Editing a nanobody against a Deinococci terminase

The target was a terminase from Deinococci, possibly a single domain of it.

Target sequence: MKELITTEQLQQGLKHYRRIARQDMLRAAETPHPDAFLKHAESRREVYALLGEHAEANDTQAVITRALELYRNLPFVTGTPEHEHPDIKGQENALENFFLLVGLDPKTRREARSKRVKLGDTP

Starting nanobody (VHH): QVQLQESGGGLVQAGGSLRLSCAASGRTSDFLLMGWYRQAPGKERELVATINIIGVTRYADSVRGRFTIARDNAKNTVYLQMNSLNPEDTAVYYCNAIKFDDSGFELPDYWGQGTQVTVSS

Folding the sequences together gives this model.
């Protein structure tokens, strides 16, 4: 699809994502790893808020470009989020959710993912 | 736990139509993305159509203009209207859903068991 969703549609989707992240934050104490779960959800909410703020002054393509920059520069980490960097894994998850929201071509997402540097390695 | 229930498959003559349904059951209220994939004998599973939480759709080039995906969020159900079917559309069609899930901090993919669509010439 070549037609992009409007910034209004994008904000509607981000509002849904922020609601879900907040619901996850509220139930974190009921999960096996409450601190990691909370950090993951908080990190998702922060990314959605940043993208929503960017959309207030920019069109959908500019928000996509910004999200790709964030994703490309996000360190690659190994391990599971309950034990390894739930903040980074949460940011990654939020950006990937955003790409699904806007219908980003999977090839573009895979190319951006492949450029990420492992945590601790210098580009 | 989420279960996907597919229906509507069957045998149809070329030029005909079918409507597939996929109902999600379980404890989830929202899915990030729902859609249909298909796998013909000897081929890899391929995307047919998807619809996201706000109703934005994507289609494979091979079905664009002939197939329509629609979503009823209140019922957690996705439909695939397939028109102008030809023998190349013969495949097992799988419903797929991605929901927000906290348990492993990754989005789980859910798949139906598949429904056969056979288009005769």
């Amino acid at each position: 699809m070549k037609e992009l969703i409007t910034t209004e549609q994008l904000q509607q989707g981000l509002k849904h994502y922020r609601r879900i992240a907040r619901q996850d934050m509220l139930r974190a104490a009921e999960t096996p790893h409450p601190d990691a779960f909370l950090k993951h959800a908080e990190s998702r909410r922060e990314v959605y808020a940043l993208l929503g703020e960017h959309a207030e002054a920019n069109d959908t393509q500019a928000v996509i470009t910004r999200a790709l920059e964030l994703y490309r520069n996000l360190p690659f980490v190994t391990g599971t989020p309950e034990h390894e960097h739930p903040d980074i894994k949460g940011q990654e998850n939020a950006l990937e959710n955003f790409f699904l929201l806007v219908g980003l071509d999977p090839k573009t997402r895979r190319e951006a993912r492949s450029k990420r540097v492992k945590l601790g390695d210098t580009p | 736990q989420v279960q996907l229930q597919e229906s509507g498959g069957g045998l149809v003559q070329a030029g005909g139509s079918l409507r597939l349904s996929c109902a999600a059951s379980g404890r989830t209220s929202d899915f990030l993305l729902m859609g249909w994939y298909r796998q013909a004998p000897g081929k890899e599973r391929e995307l047919v159509a998807t619809i996201n939480i706000i109703g934005v759709t994507r289609y494979a080039d091979s079905v664009r203009g002939r197939f329509t995906i629609a979503r009823d969020n209140a019922k957690n159900t996705v439909y695939l209207q397939m028109n102008s079917l030809n023998p190349e559309d013969t495949a097992v069609y799988y419903c797929n859903a991605i929901k927000f899930d906290d348990s492993g901090f990754e989005l789980p993919d859910y798949w139906g068991q598949g429904t056969q669509v056979t288009v005769s010439s």

The site was mostly helical, taking in target residues from Gln9 to Tyr17, Ala36 to Arg44 and Asn93 to Val102, with loop residues such as Ile5, Pro81, Glu82 and Gly103. All structures and binding outcomes here were computed, and none was measured. Numbering runs sequentially along each chain and follows no antibody scheme.

1. F100Y/E106I changed two CDR3 residues whose contacts were unknown, since the starting nanobody had no reliable placement. The result was a predicted gain, and this became the working design. Tyr100 packed against target Ile20 and Arg44 and hydrogen-bonded to Tyr48, Asn93 and Asn97, while Ile106 made no lasting contact. The added hydroxyl plausibly suited this polar patch, though neither edit was tested alone.

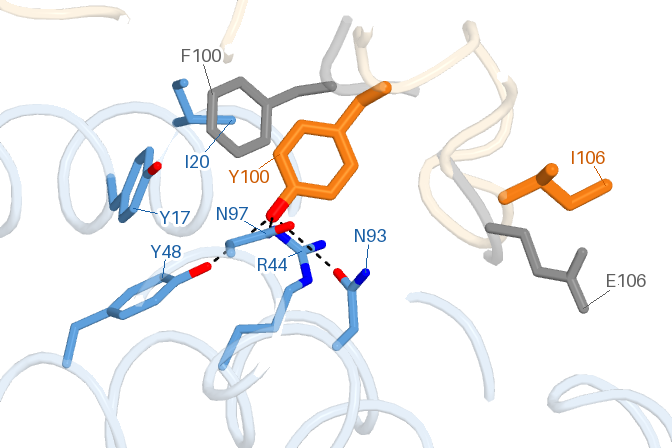
F100Y/E106I with target Ile20, Arg44, Tyr48, Asn93 and Asn97, showing old side chains in gray, new ones in orange and target residues in blue. Throughout, dashed lines are the polar contacts of just the one model drawn; the description keeps to bonds found in a majority of the models.

2. In S29D/I53V/G55D, only Ile53 of CDR2 had been in steady contact, against target His16 and Tyr17. Predicted affinity was higher, and all three edits were kept. Val53 held the same partners, Asp29 grazed target His16, and Asp55 found no regular partner. Binder Tyr100 lost its packing with target Ile20. These contacts did not explain the gain.

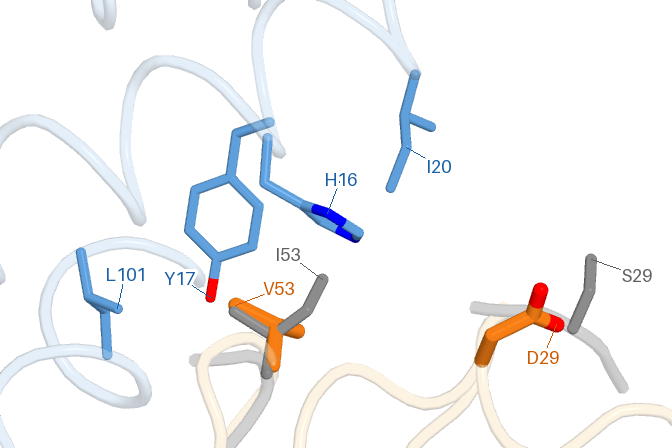
I53V and S29D with target His16, Tyr17, Ile20 and Leu101.

3. I98L/L107V altered CDR3, where Ile98 rested on target Leu100 and Leu107 brushed target Asn93 and Asn97. The variant was predicted to bind far more weakly and was dropped. It could not be placed reliably. Both swaps preserved hydrophobicity, suggesting that shape mattered at one position or both.

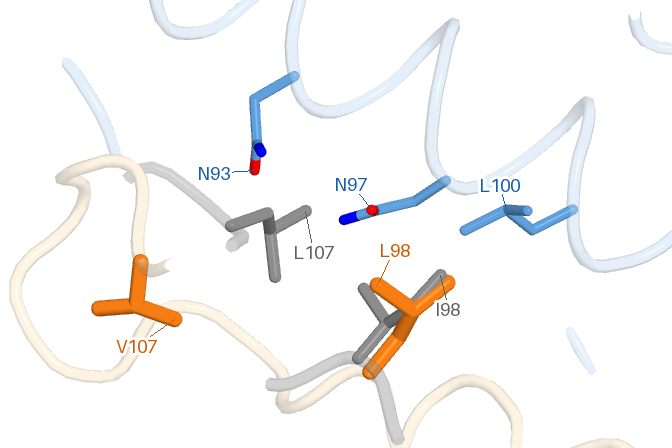
I98L/L107V with target Asn93, Asn97 and Leu100.

4. S103A removed the hydroxyl from a CDR3 serine that lightly touched target Phe37. A large predicted loss followed, so the serine stayed. No dependable binding mode emerged. So faint a contact hardly explained this, but the serine may have supported the loop's conformation.

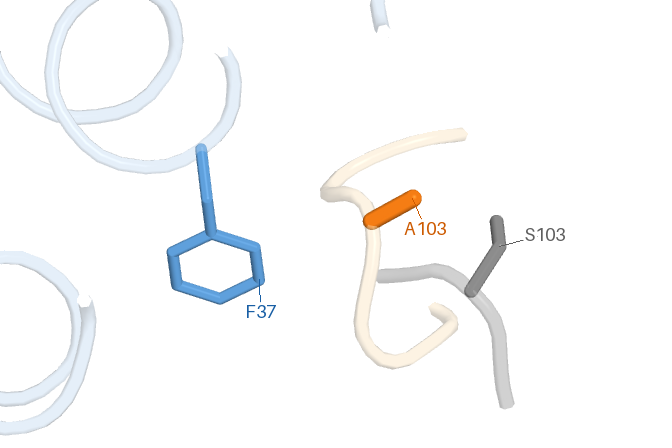
S103A beside target Phe37.

5. V53E/V56L/F105Q replaced three packing residues. Val53 had met target His16 and Tyr17, Val56 target Ile5, and Phe105 target Ala36, Phe37, His40, Pro81 and Glu82. Predicted affinity was much lower, and the edits were discarded. The placement became uncertain, perhaps because polar side chains replaced two nonpolar contacts, although no single edit could be blamed.

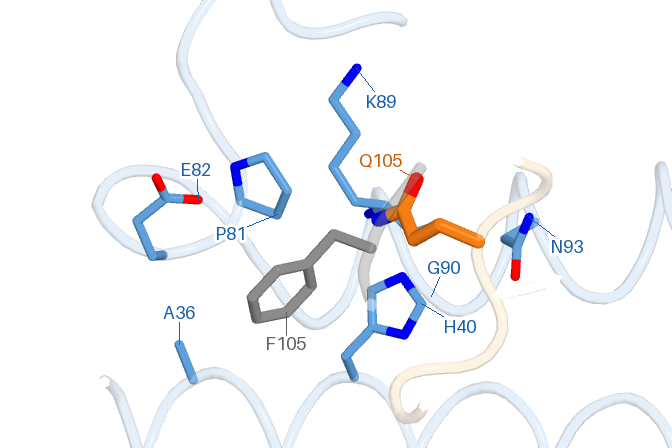
F105Q, overlaid on the earlier design's pose, with target Ala36, His40, Pro81 and Glu82.

6. L33Y/R58P changed Leu33 in CDR1, which grazed target Leu100, and Arg58 in CDR2, which hydrogen-bonded to the backbone of target Val102 and packed against Gly103. The pair brought a large predicted loss and was set aside. The model gave no trustworthy complex. Proline could not have donated arginine's hydrogen bond, and tyrosine may have crowded its surroundings.

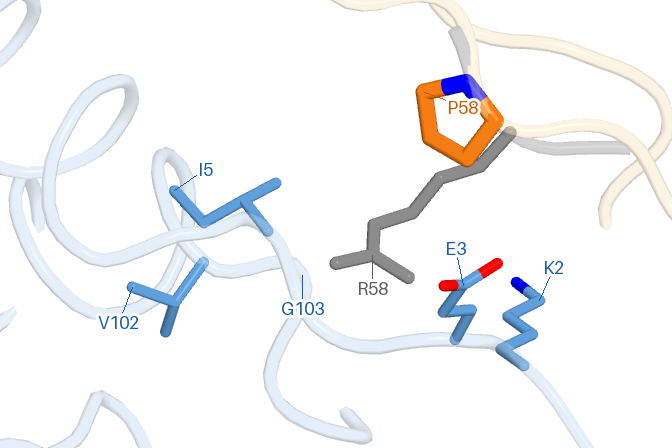
R58P with target Glu3, Ile5, Val102 and Gly103.

7. I106N revisited a CDR3 position with no persistent target contact. This variant was predicted to bind more tightly and became the working design. Asn106 had no steady partner either, so the contacts offered no explanation. A neutral, polar side chain may simply have suited the loop better.

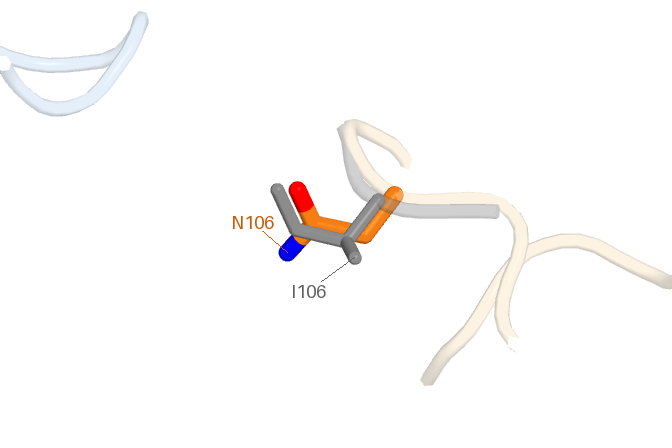
I106N, with no target residue near enough to draw.

8. L32P/L33V edited neighbors in CDR1: Leu32 lay against target Tyr17 and Asn97, and Leu33 skimmed target Leu100. Predicted affinity was far lower, and both leucines were retained. The variant found no convincing position. Proline may have distorted the loop, and both replacements had less reach for packing.

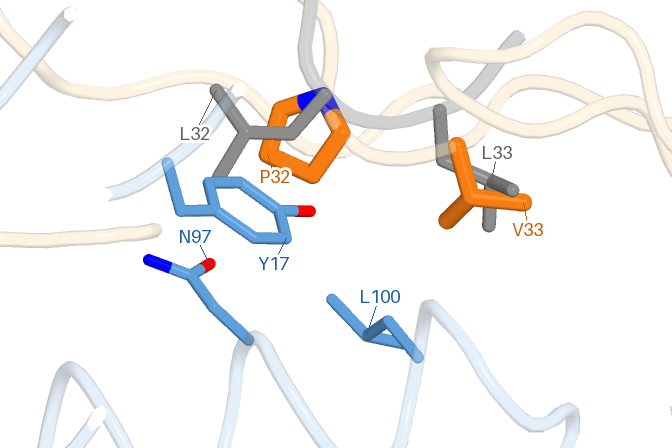
L32P/L33V with target Tyr17, Asn97 and Leu100.

9. L32K changed only the leucine that contacted target Tyr17 and Asn97. It caused a large predicted loss and was not kept. Again, no reliable complex was modelled. This isolated edit suggested that binder position 32 needed nonpolar packing, since burying lysine's charge would carry a desolvation cost.

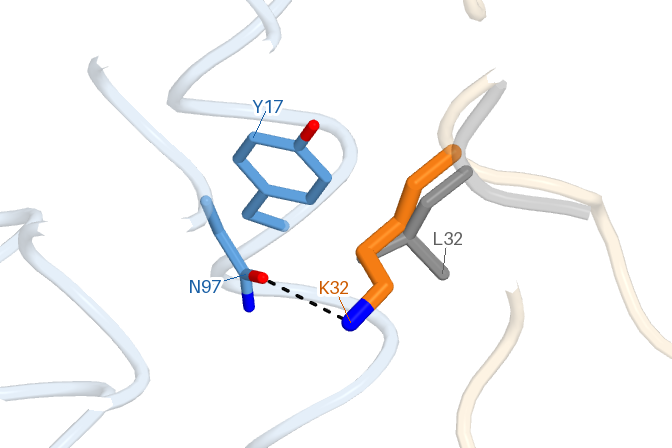
L32K with target Tyr17 and Asn97.

10. I98W/L107G enlarged the residue resting on target Leu100 and removed the side chain that brushed target Asn93 and Asn97. Binding was predicted to be much weaker, leaving the working design unchanged. New contacts could not be assigned with confidence. Tryptophan may have been too bulky, while glycine may have loosened CDR3.

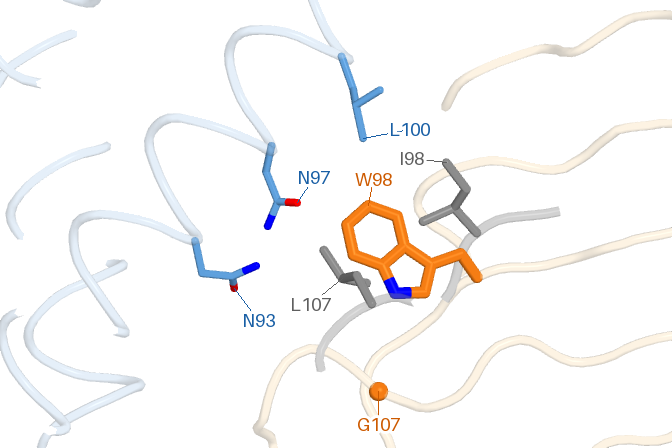
I98W/L107G with target Asn93, Asn97 and Leu100.

11. I54Q/R58F changed CDR2, where Ile54 nestled against target Gln9, Gln12, Gly13 and Leu101, and Arg58 engaged target Val102 and Gly103. The predicted loss was large, and neither edit was carried forward. No clear docking arrangement remained. Glutamine probably fitted the isoleucine's niche poorly, or the arginine's hydrogen bond was missed, or both.

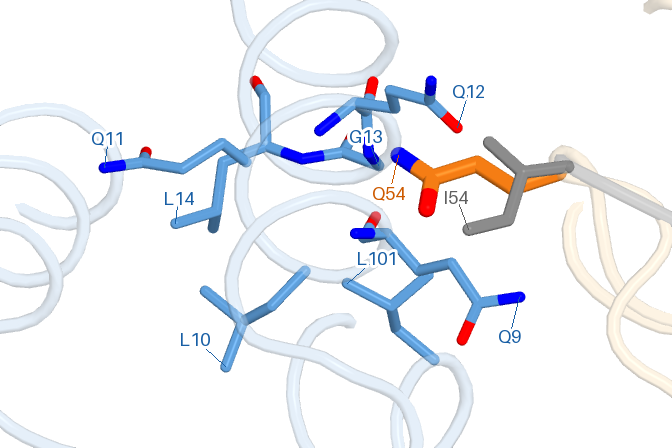
I54Q, overlaid on the earlier design's pose, with target Gln9, Gln12, Gly13 and Leu101.

12. L33F/F105Y replaced the leucine grazing target Leu100 and the phenylalanine spanning target Ala36, Phe37, His40, Pro81 and Glu82. Predicted affinity was lower, so the pair was dropped. Phe33 now packed against target Leu100. Tyr105 kept target Phe37, His40 and Pro81 and hydrogen-bonded to the Phe37 backbone, but gave up Ala36 and Glu82. Binder Leu32 also lost target Asn97. The new interactions apparently did not repay the lost packing.

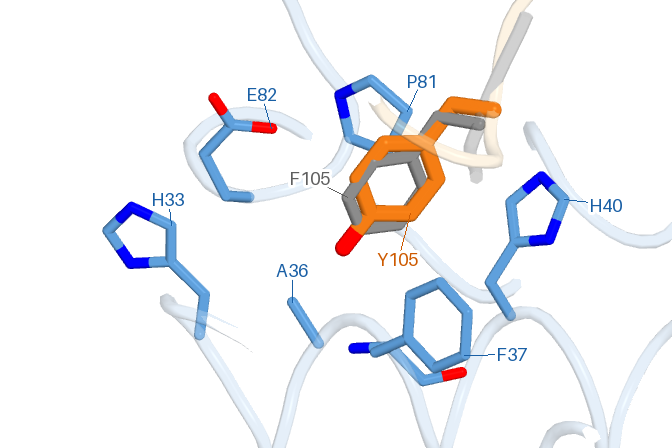
F105Y with target Ala36, Phe37, His40, Pro81 and Glu82.

13. I98S/F105L shrank both the isoleucine on target Leu100 and the aromatic residue in the patch around target Phe37, His40 and Pro81. The variant was predicted to bind much more weakly and was discarded. Its position on the target was unresolved. Removing nonpolar surface at two CDR3 contacts was a likely cause, though their shares could not be separated.

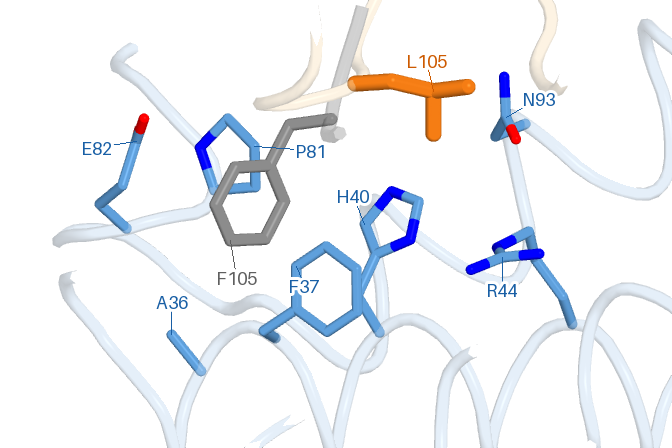
F105L with target Ala36, Phe37, His40, Pro81 and Glu82.

14. R58T/S103N replaced the arginine at target Val102 and Gly103 and the serine just touching target Phe37. Predicted affinity was far lower, and the working design stood. The nanobody shifted: Thr58 had no stable contact, and Ile98 left target Leu100. Binder Asn103 and Phe105 gained packing with target Pro32 and His33 respectively, and binder Asp102 gained a backbone hydrogen bond with target Arg27. Threonine was probably too short to replace arginine, though either edit could have driven the shift.

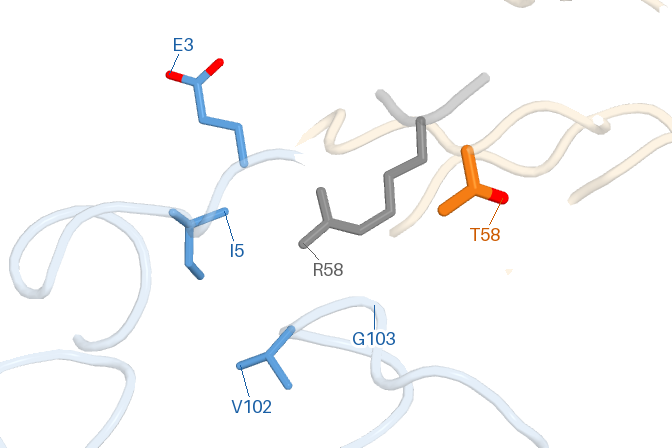
R58T with target Glu3, Ile5, Val102 and Gly103.

15. L33F/I54V enlarged the leucine skimming target Leu100 and trimmed the isoleucine against target Gln9, Gln12, Gly13 and Leu101. This gave a predicted loss and was not adopted. Phe33 again packed against target Leu100, while Val54 reached only target Gln9 and Gln12. The missing methyl group may have mattered, but L33F, shared with trial 12, could also have been responsible.

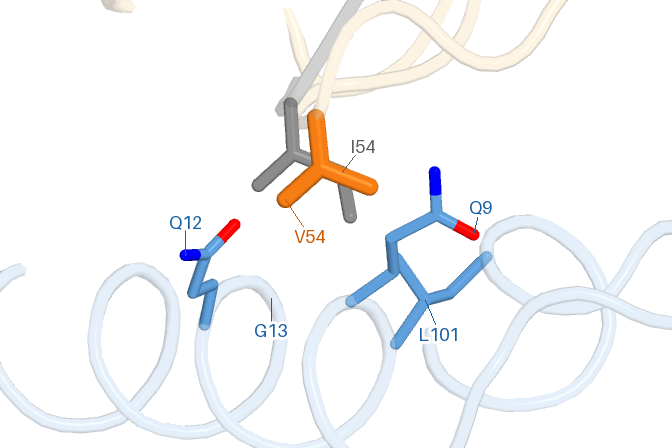
I54V with target Gln9, Gln12, Gly13 and Leu101.

16. L107V, this time alone, shortened the residue brushing target Asn93 and Asn97. Predicted affinity was higher, and the edit joined the working design. Val107 made the same light contacts, so any benefit may have come through loop shape. The result pointed to I98L as the problem in trial 3, although binder position 106 had also changed since then.

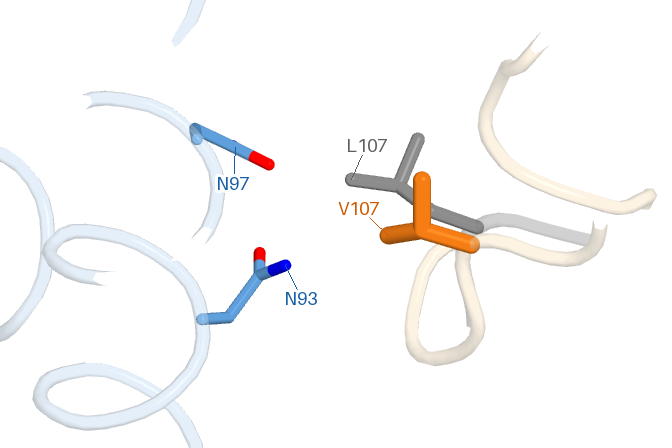
L107V with target Asn93 and Asn97.

17. V53Y put an aromatic ring where valine lay against target His16 and Tyr17. The predicted loss was large, and valine stayed. Tyr53 kept target His16 and hydrogen-bonded to Arg19, but lost Tyr17. Binder Leu32 also came away from target Leu100, and binder Arg58 from target Gly103. Since isoleucine and valine had both fitted, the larger ring probably disturbed the wider interface.

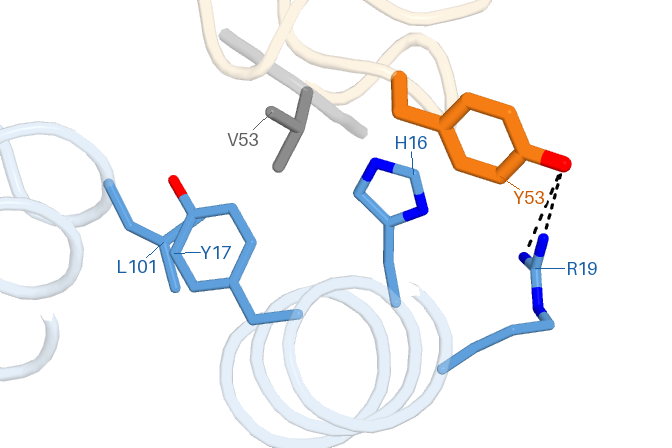
V53Y with target His16, Tyr17, Arg19 and Leu101.

The best design overall came from trial 16 and carried S29D/I53V/G55D/F100Y/E106N/L107V. It had a confidently modelled interface and far higher predicted affinity than the start.

Final sequence: QVQLQESGGGLVQAGGSLRLSCAASGRTDDFLLMGWYRQAPGKERELVATINVIDVTRYADSVRGRFTIARDNAKNTVYLQMNSLNPEDTAVYYCNAIKYDDSGFNVPDYWGQGTQVTVSS

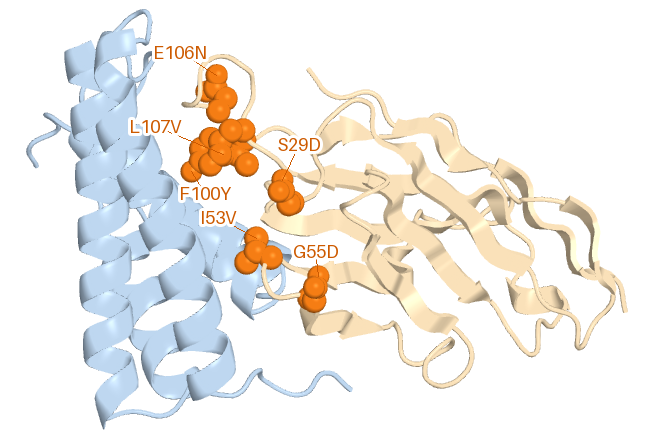
The whole final complex, with the target in pale blue, the binder in pale orange and side chains that differ from the start as orange spheres.

Against this target, the predictions favored two aromatic residues in CDR3: Tyr100, hydrogen-bonding to target Asn93 and Asn97, and Phe105, covering target Ala36, Phe37, His40, Pro81 and Glu82. They also favored closely fitted aliphatic side chains. Binder Leu32 sat on target Tyr17, Asn97 and Leu100; Val53 on target His16 and Tyr17; Ile54 on target Gln9, Gln12 and Leu101; Val56 on target Ile5; and Ile98 on target Leu100. Polar CDR2 residues gripped the target backbone, with binder Asn52, never edited, bonding to Leu101, and binder Arg58 to Glu3 and Val102.

At the binder's margins, the predictions favored Asn106, Val107 and keeping Ser103. They argued against lysine at position 32 and a bulky ring at 53. Every variant that altered Leu33, Ile54, Val56, Arg58, Ile98 or Phe105 also lost predicted affinity, though always with another edit present. Above all, the predictions favored preserving the existing packing over trading it for an extra hydrogen bond.